# Changing a minibinder, residue by residue

Our target is the methylated-DNA-[protein]-cysteine S-methyltransferase DNA binding domain-containing protein from the Microgenomates group.

Here is its sequence: MRRPKIIRQLKNNNFFERVYAVVRKIPEGYVMSYGQVALILDMPRAAREVGWALSRVEDRDMVPWWRVVNNKGRVSIKGQYSAEEQRQLLLQEGIKVSKDFTFEIEKYRFNP

And here is our starting minibinder: MTLEEAIAEGERALREYKEGRADVAHLEVFADILEYEKRDGDVSNERLDRVLRLLEDAIREARQ

In silico complex, binder last:
């Protein structure tokens, strides 16, 4: 079997895709913590790695990466996106994130 | 997490797995991360290649 030439893709259903699939299910106006995503994946110690995967989201992935925050209600995305960008996206969805990048996470937490 | 940190965490995962303190799913997470980083860059990194190979070998053996 020849390798797909046009796709030097990671295997289907890899860790990145599994994270993205969970995050896509978060409805507008709701959030999850990194730990919640890791727990849903049955990998409760992988919250940091969830953050790594979300820092790599591209527009074509169609993943609402901004809906994932730390468990204390702090906007904390790292990498190619900024905390202010995440805050603005959450504000547009009606989630009241203060200027210090914190909010009442339990008011908006999605528990599927 | 930087690439160097990801490589070090992969090495740690291998040690913990060999010591019975981590399972194969943990290895798969870091194999996926390192494979992504290698694909994304024109990276000639001997440490990355070695760790990724070791992760892949361990995963293959565990999944037989």
């Amino acid at each position: 079997m020849r390798r797909p030439k046009i796709i030097r893709q990671l295997k289907n259903n890899n860790f990145f895709e599994r994270v993205y699939a969970v995050v896509r299910k978060i409805p507008e106006g709701y959030v999850m913590s990194y730990g919640q995503v890791a727990l849903i994946l049955d990998m409760p110690r992988a919250a940091r790695e969830v953050g790594w995967a979300l820092s790599r989201v591209e527009d074509r992935d169609m993943v609402p990466w901004w809906r994932v925050v730390n468990n204390k209600g702090r906007v904390s995305i790292k990498g190619q996106y900024s905390a202010e960008e995440q805050r603005q996206l959450l504000l547009q969805e009606g989630i009241k994130v203060s200027k210090d990048f914190t909010f009442e996470i339990e008011k908006y937490r999605f528990n599927p | 997490m930087t690439l160097e940190e990801a490589i070090a965490e992969g090495e740690r995962a291998l040690r913990e797995y060999k010591e019975g303190r981590a399972d194969v799913a943990h290895l798969e997470v870091f194999a996926d991360i390192l494979e992504y980083e290698k694909r994304d860059g024109d990276v000639s990194n001997e440490r990355l290649d070695r760790v990724l190979r070791l992760l892949e070998d361990a995963i293959r053996e565990a999944r037989q």

Every structure and binding effect we discuss is predicted from computer models, not measured.

## R39Y

Mutant R39Y, assessed against the target, shows a predicted loss in affinity. Binder R39, on helix 2, only grazes target Q9 and L10, and the mutant cannot be placed reliably. Such faint contacts leave the loss unexplained. The starting design remains the current lead.

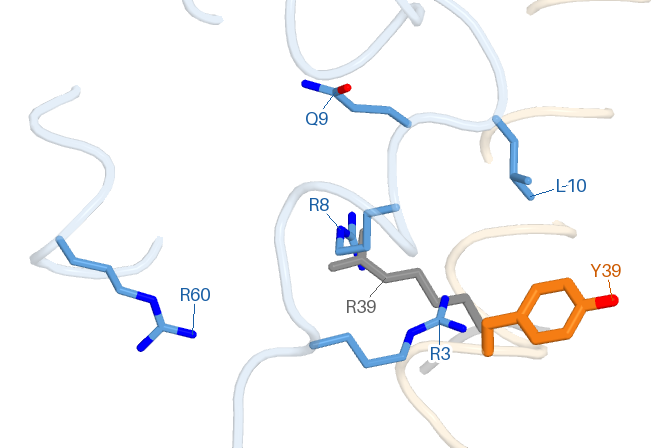
R39Y near target R8, Q9 and L10, with the old side chain gray, the new one orange and target residues blue. Each close-up shows one of several predicted models, with close polar atoms joined by dashes; the text goes by what most predictions agree on, which may be fewer bonds.

## A25E/D32V

Against the current lead, A25E/D32V is predicted to be far worse. On helix 2, binder A25 just brushes target M43. Binder D32 does much more: it forms a salt bridge with target K11, rests against N14 and F15, and hydrogen-bonds to the F15 backbone. Valine can make neither polar contact, which may explain the loss, but the mutant's pose is uncertain and either change could contribute. We keep neither.

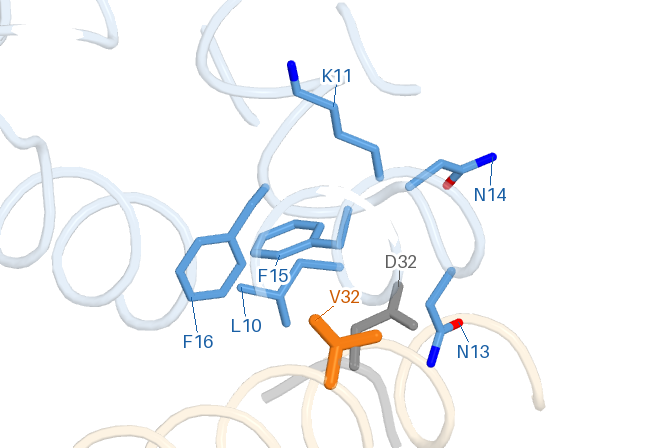
D32V beside target K11, N14 and F15.

## D32R

D32R is likely a large setback for predicted binding. No dependable pose emerges, but we can infer a reason: arginine brings positive charge toward target K11 and cannot accept a backbone hydrogen bond as aspartate can. D32 stays.

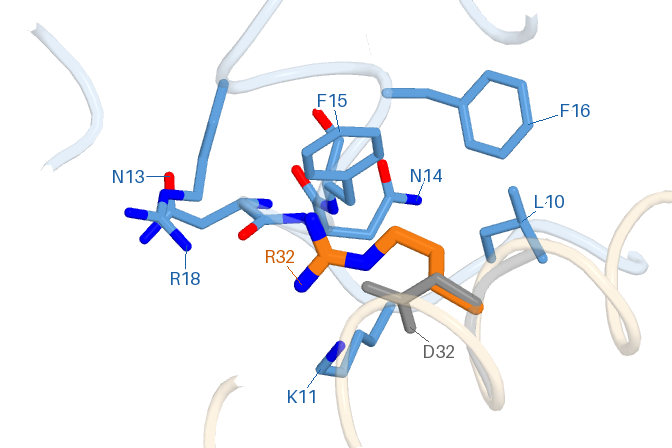
D32R, laid onto the earlier pose, near target K11, N14 and F15.

## I33T

The complex bearing I33T is predicted to be far looser than the current lead's. Binder I33, on helix 2, nestles against target F16, E49 and W52. The mutant has no settled placement; presumably threonine is too small and polar for this largely aromatic patch. We keep isoleucine.

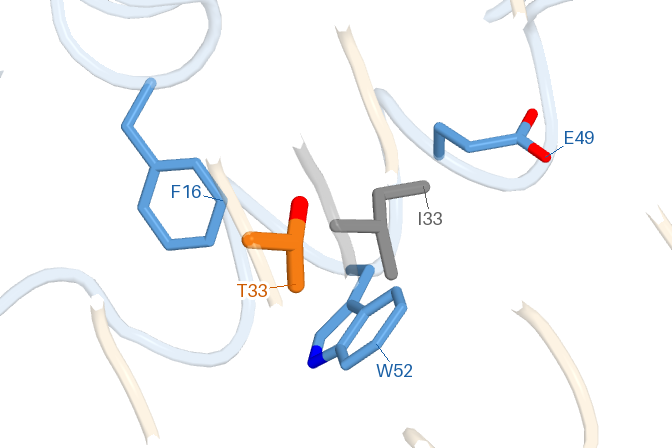
I33T among target F16, E49 and W52.

## H26W

Mutant H26W shows a computed gain in affinity. Binder H26, on helix 2, has no lasting contact with the target, whereas tryptophan lies against target R45 and A46. Its broad ring plausibly covers loop surface that histidine leaves exposed. This mutant becomes the current lead.

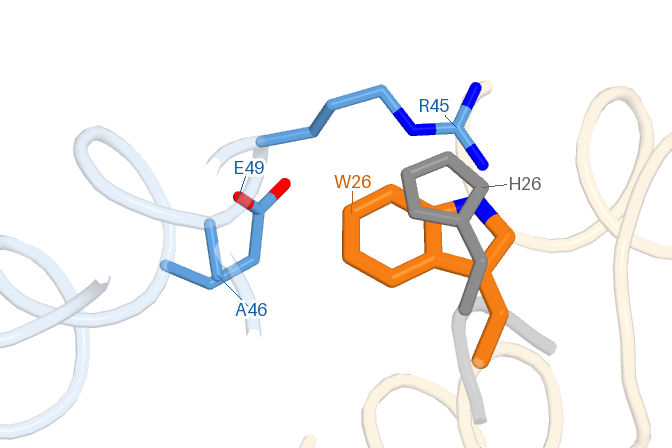
H26W beside target R45, A46 and E49.

## I33M/Y36H

Compared with the current lead, I33M/Y36H is predicted to bind worse. Binder M33 still meets target E49 and W52 but loses F16. Further along helix 2, H36 touches target F16 and R56, as tyrosine did. Flexible methionine may fill its site less snugly, though with paired changes and a shifted pose we cannot assign blame. We drop this mutant.

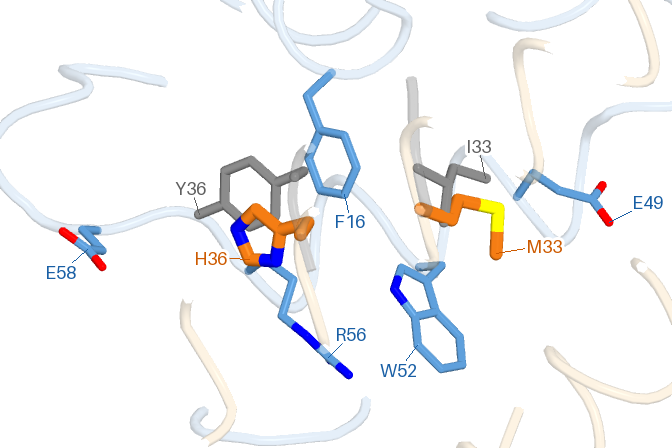
I33M/Y36H with target F16, E49, W52 and R56.

## A6V/E35K

A6V/E35K is likely an improvement in modelled binding. On helix 1, binder position 6 touches target W52 before and after, and valine offers more nonpolar surface. On helix 2, binder E35 leans on target R8 and L10, while K35 finds no steady partner. The pose also moves, so the source of the gain is unclear. We carry both changes forward.

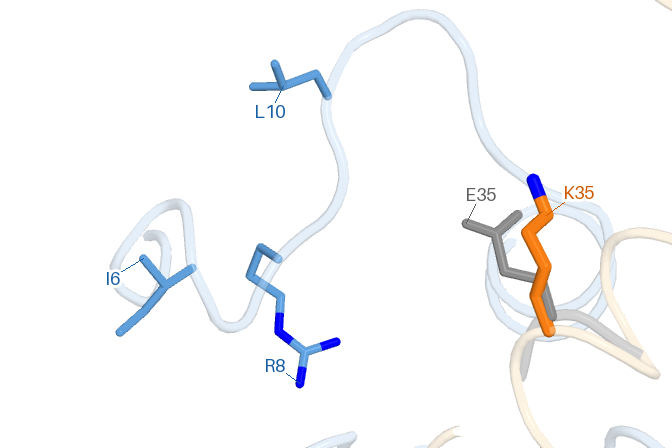
E35K near target I6, R8 and L10.

## E9P/I33V

With E9P/I33V, we expect a much looser complex. Binder E9 forms a salt bridge with target R48, although it also sits near the like-charged E49. Proline removes that bridge and may distort helix 1, while valine shortens the binder's reach toward target F16, E49 and W52. Either could hurt, and we have no trustworthy pose to consult. The current lead stands.

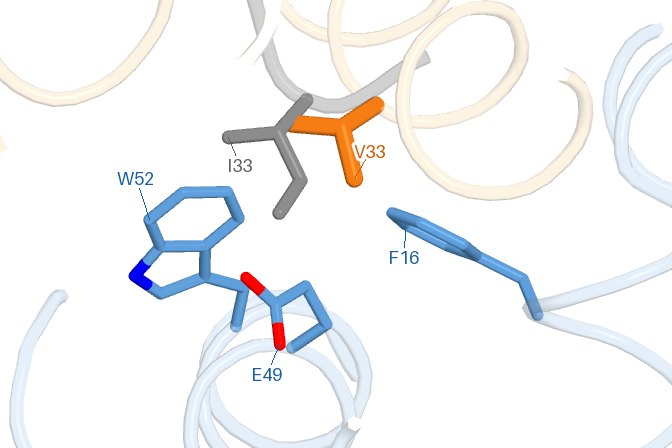
I33V facing target F16, E49 and W52.

## Y36P

Mutant Y36P shows a large predicted loss in affinity. Binder Y36 lays its ring against target F16 and R56. The mutant's placement is unresolved, but proline probably both forfeits that packing and disrupts helix 2. We discard it.

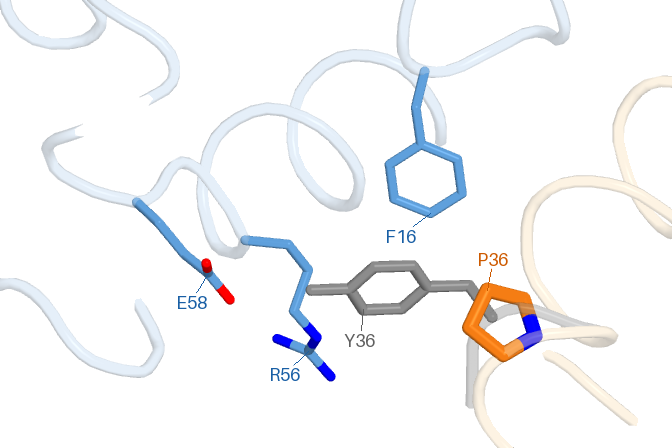
Y36P, laid onto the earlier pose, near target F16, R56 and E58.

## W26E

Next to the current lead, W26E is computed to be far worse. Binder E26 gains a salt bridge with target R45, but tryptophan's packing against R45 and A46 disappears, and binder R12 now sits close to that same positive arginine. Apparently a charge pair cannot replace the broad ring here. W26 stays.

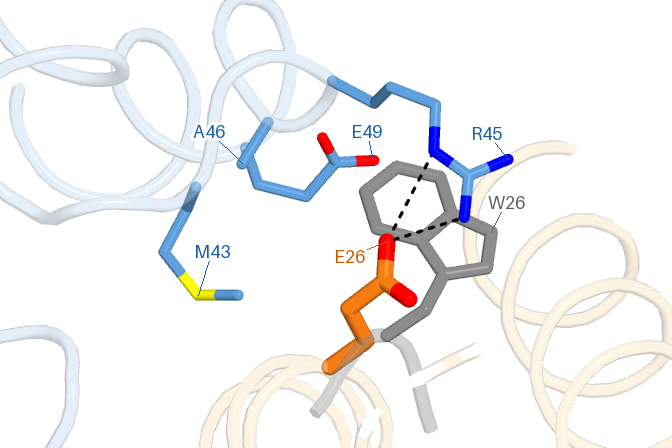
W26E beside target M43, R45 and A46.

## D32M

D32M is likely a major setback for predicted affinity. In the current lead, binder D32 no longer pairs with target K11, yet it still touches N14 and F15 and hydrogen-bonds to the F15 backbone. Methionine gives no convincing pose. This suggests that the short, polar fit to the backbone matters even without the salt bridge, and we retain aspartate.

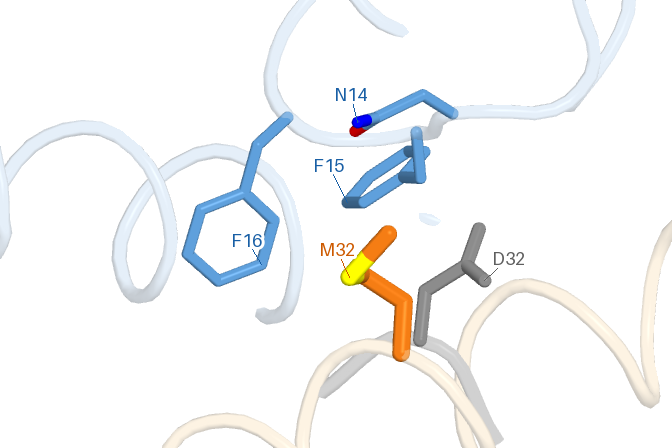
D32M beside target N14, F15 and F16.

## Y36F

The complex bearing Y36F is predicted to be about as tight as the current lead's. Phenylalanine preserves the contacts with target F16 and R56, so tyrosine's hydroxyl seems dispensable. The current lead is unchanged.

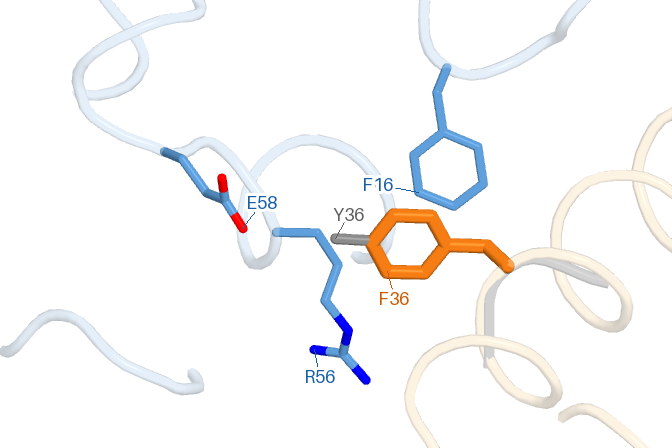
Y36F with target F16, R56 and E58.

## M1I/D32M

Mutant M1I/D32M shows a steep drop in computed affinity. Binder M1, in the N-terminal loop, rests on target R48 and W52, and D32 supplies the hydrogen bond to target F15. The mutant cannot be positioned with confidence. Since D32M alone is already very costly, we learn little about M1I, and we adopt neither.

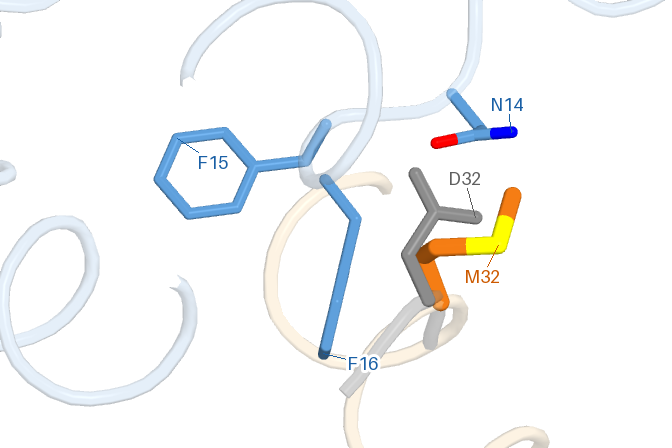
D32M in the double mutant, near target N14, F15 and F16.

## A8S/Y36H

Set against the current lead, A8S/Y36H is predicted to bind better. Binder position 8, on helix 1, has no persistent target contact as alanine or serine. H36 keeps tyrosine's partners, target F16 and R56. The contacts therefore don't explain the gain, and neither change can claim it alone. Still, histidine is evidently tolerated here, which casts suspicion on I33M in the earlier pair. Both changes enter the current lead.

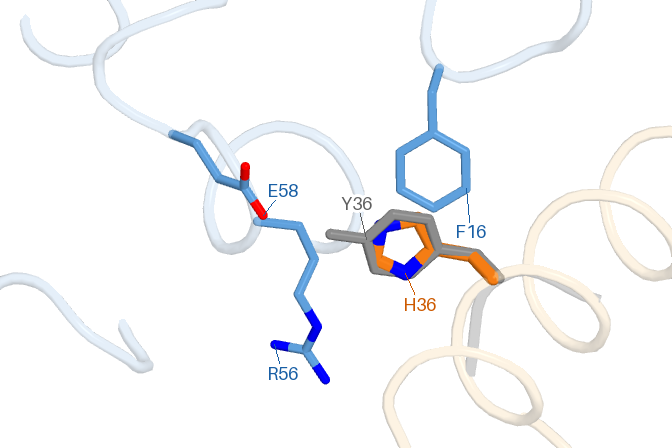
Y36H beside target F16, R56 and E58.

## E9K

E9K is likely a severe setback for modelled binding. Binder E9 now only skims target R48, so lost contact hardly accounts for it. Lysine might be repelled by that arginine, but without a reliable pose this remains a guess. We keep E9.

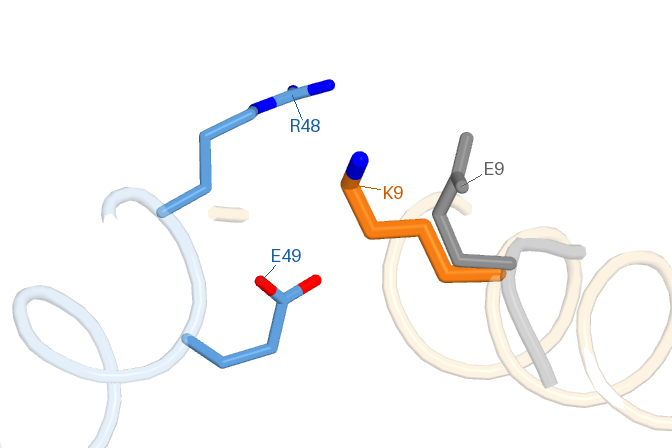
E9K, laid onto the earlier pose, near target R48 and E49.

## I33K/E37I

The complex with I33K/E37I is expected to be far looser. Binder I33 now contacts target F15, F16, E49 and W52; lysine retains only W52. Binder E37, on helix 2, touches and hydrogen-bonds to target W52 and forms a salt bridge with R56; isoleucine keeps only the packing. Elsewhere, binder M1 and V6 lose target W52, and binder H36 loses target R56. Putting charge in a nonpolar site while removing it from a polar one plausibly unsettles the whole interface. We reject the pair.

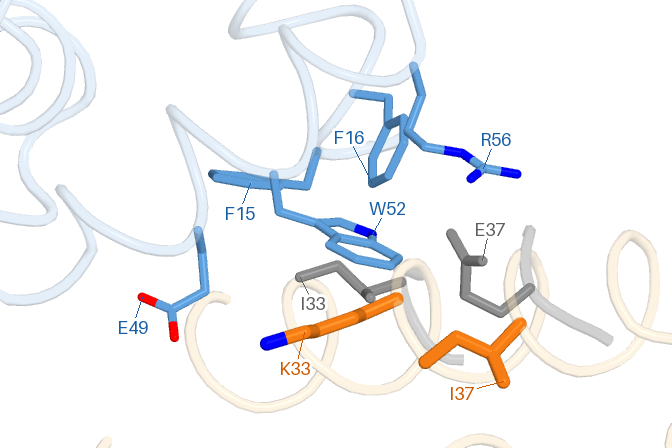
I33K/E37I with target F15, F16, E49, W52 and R56.

## A6V/A8S/H26W/E35K/Y36H

Our best design carries these changes. It is predicted to bind far better than the start, with a confidently modelled interface.

Here is its sequence: MTLEEVISEGERALREYKEGRADVAWLEVFADILKHEKRDGDVSNERLDRVLRLLEDAIREARQ

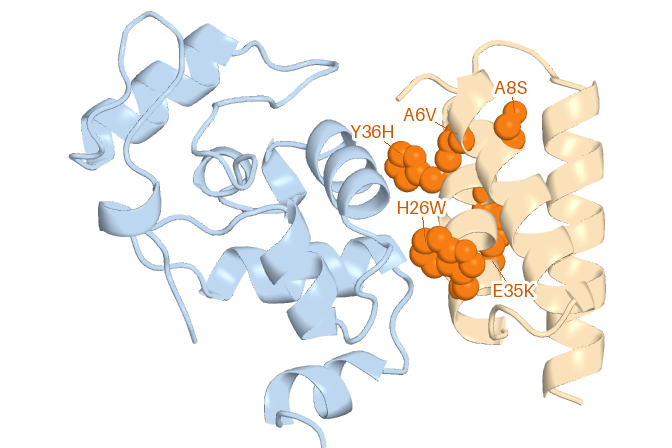
The final complex, with the target pale blue, the binder pale orange and side chains that differ from the start as orange spheres.

So what does this target want? The predictions favor an interface carried by binder helix 2. Position 32 calls for aspartate, bonded to the target F15 backbone. Position 33 calls for nonpolar isoleucine against target F15, F16 and W52, with binder V29 and F30 packing nearby. Position 26 favors tryptophan over target R45 and A46, the only gain traced to a single change. Position 36 accepts an aromatic ring, whether tyrosine, phenylalanine or histidine, against target F16 and R56.

Binder E37 appears well suited to target W52 and R56, though it is never changed alone. Binder M1 and V6 add packing on target W52, and binder E16, which we have not varied, pairs with target R45.

The predictions disfavor nonpolar or positive replacements at binder position 32, polar ones at 33, glutamate at 26, lysine at 9, tyrosine at 39, and proline within the helices.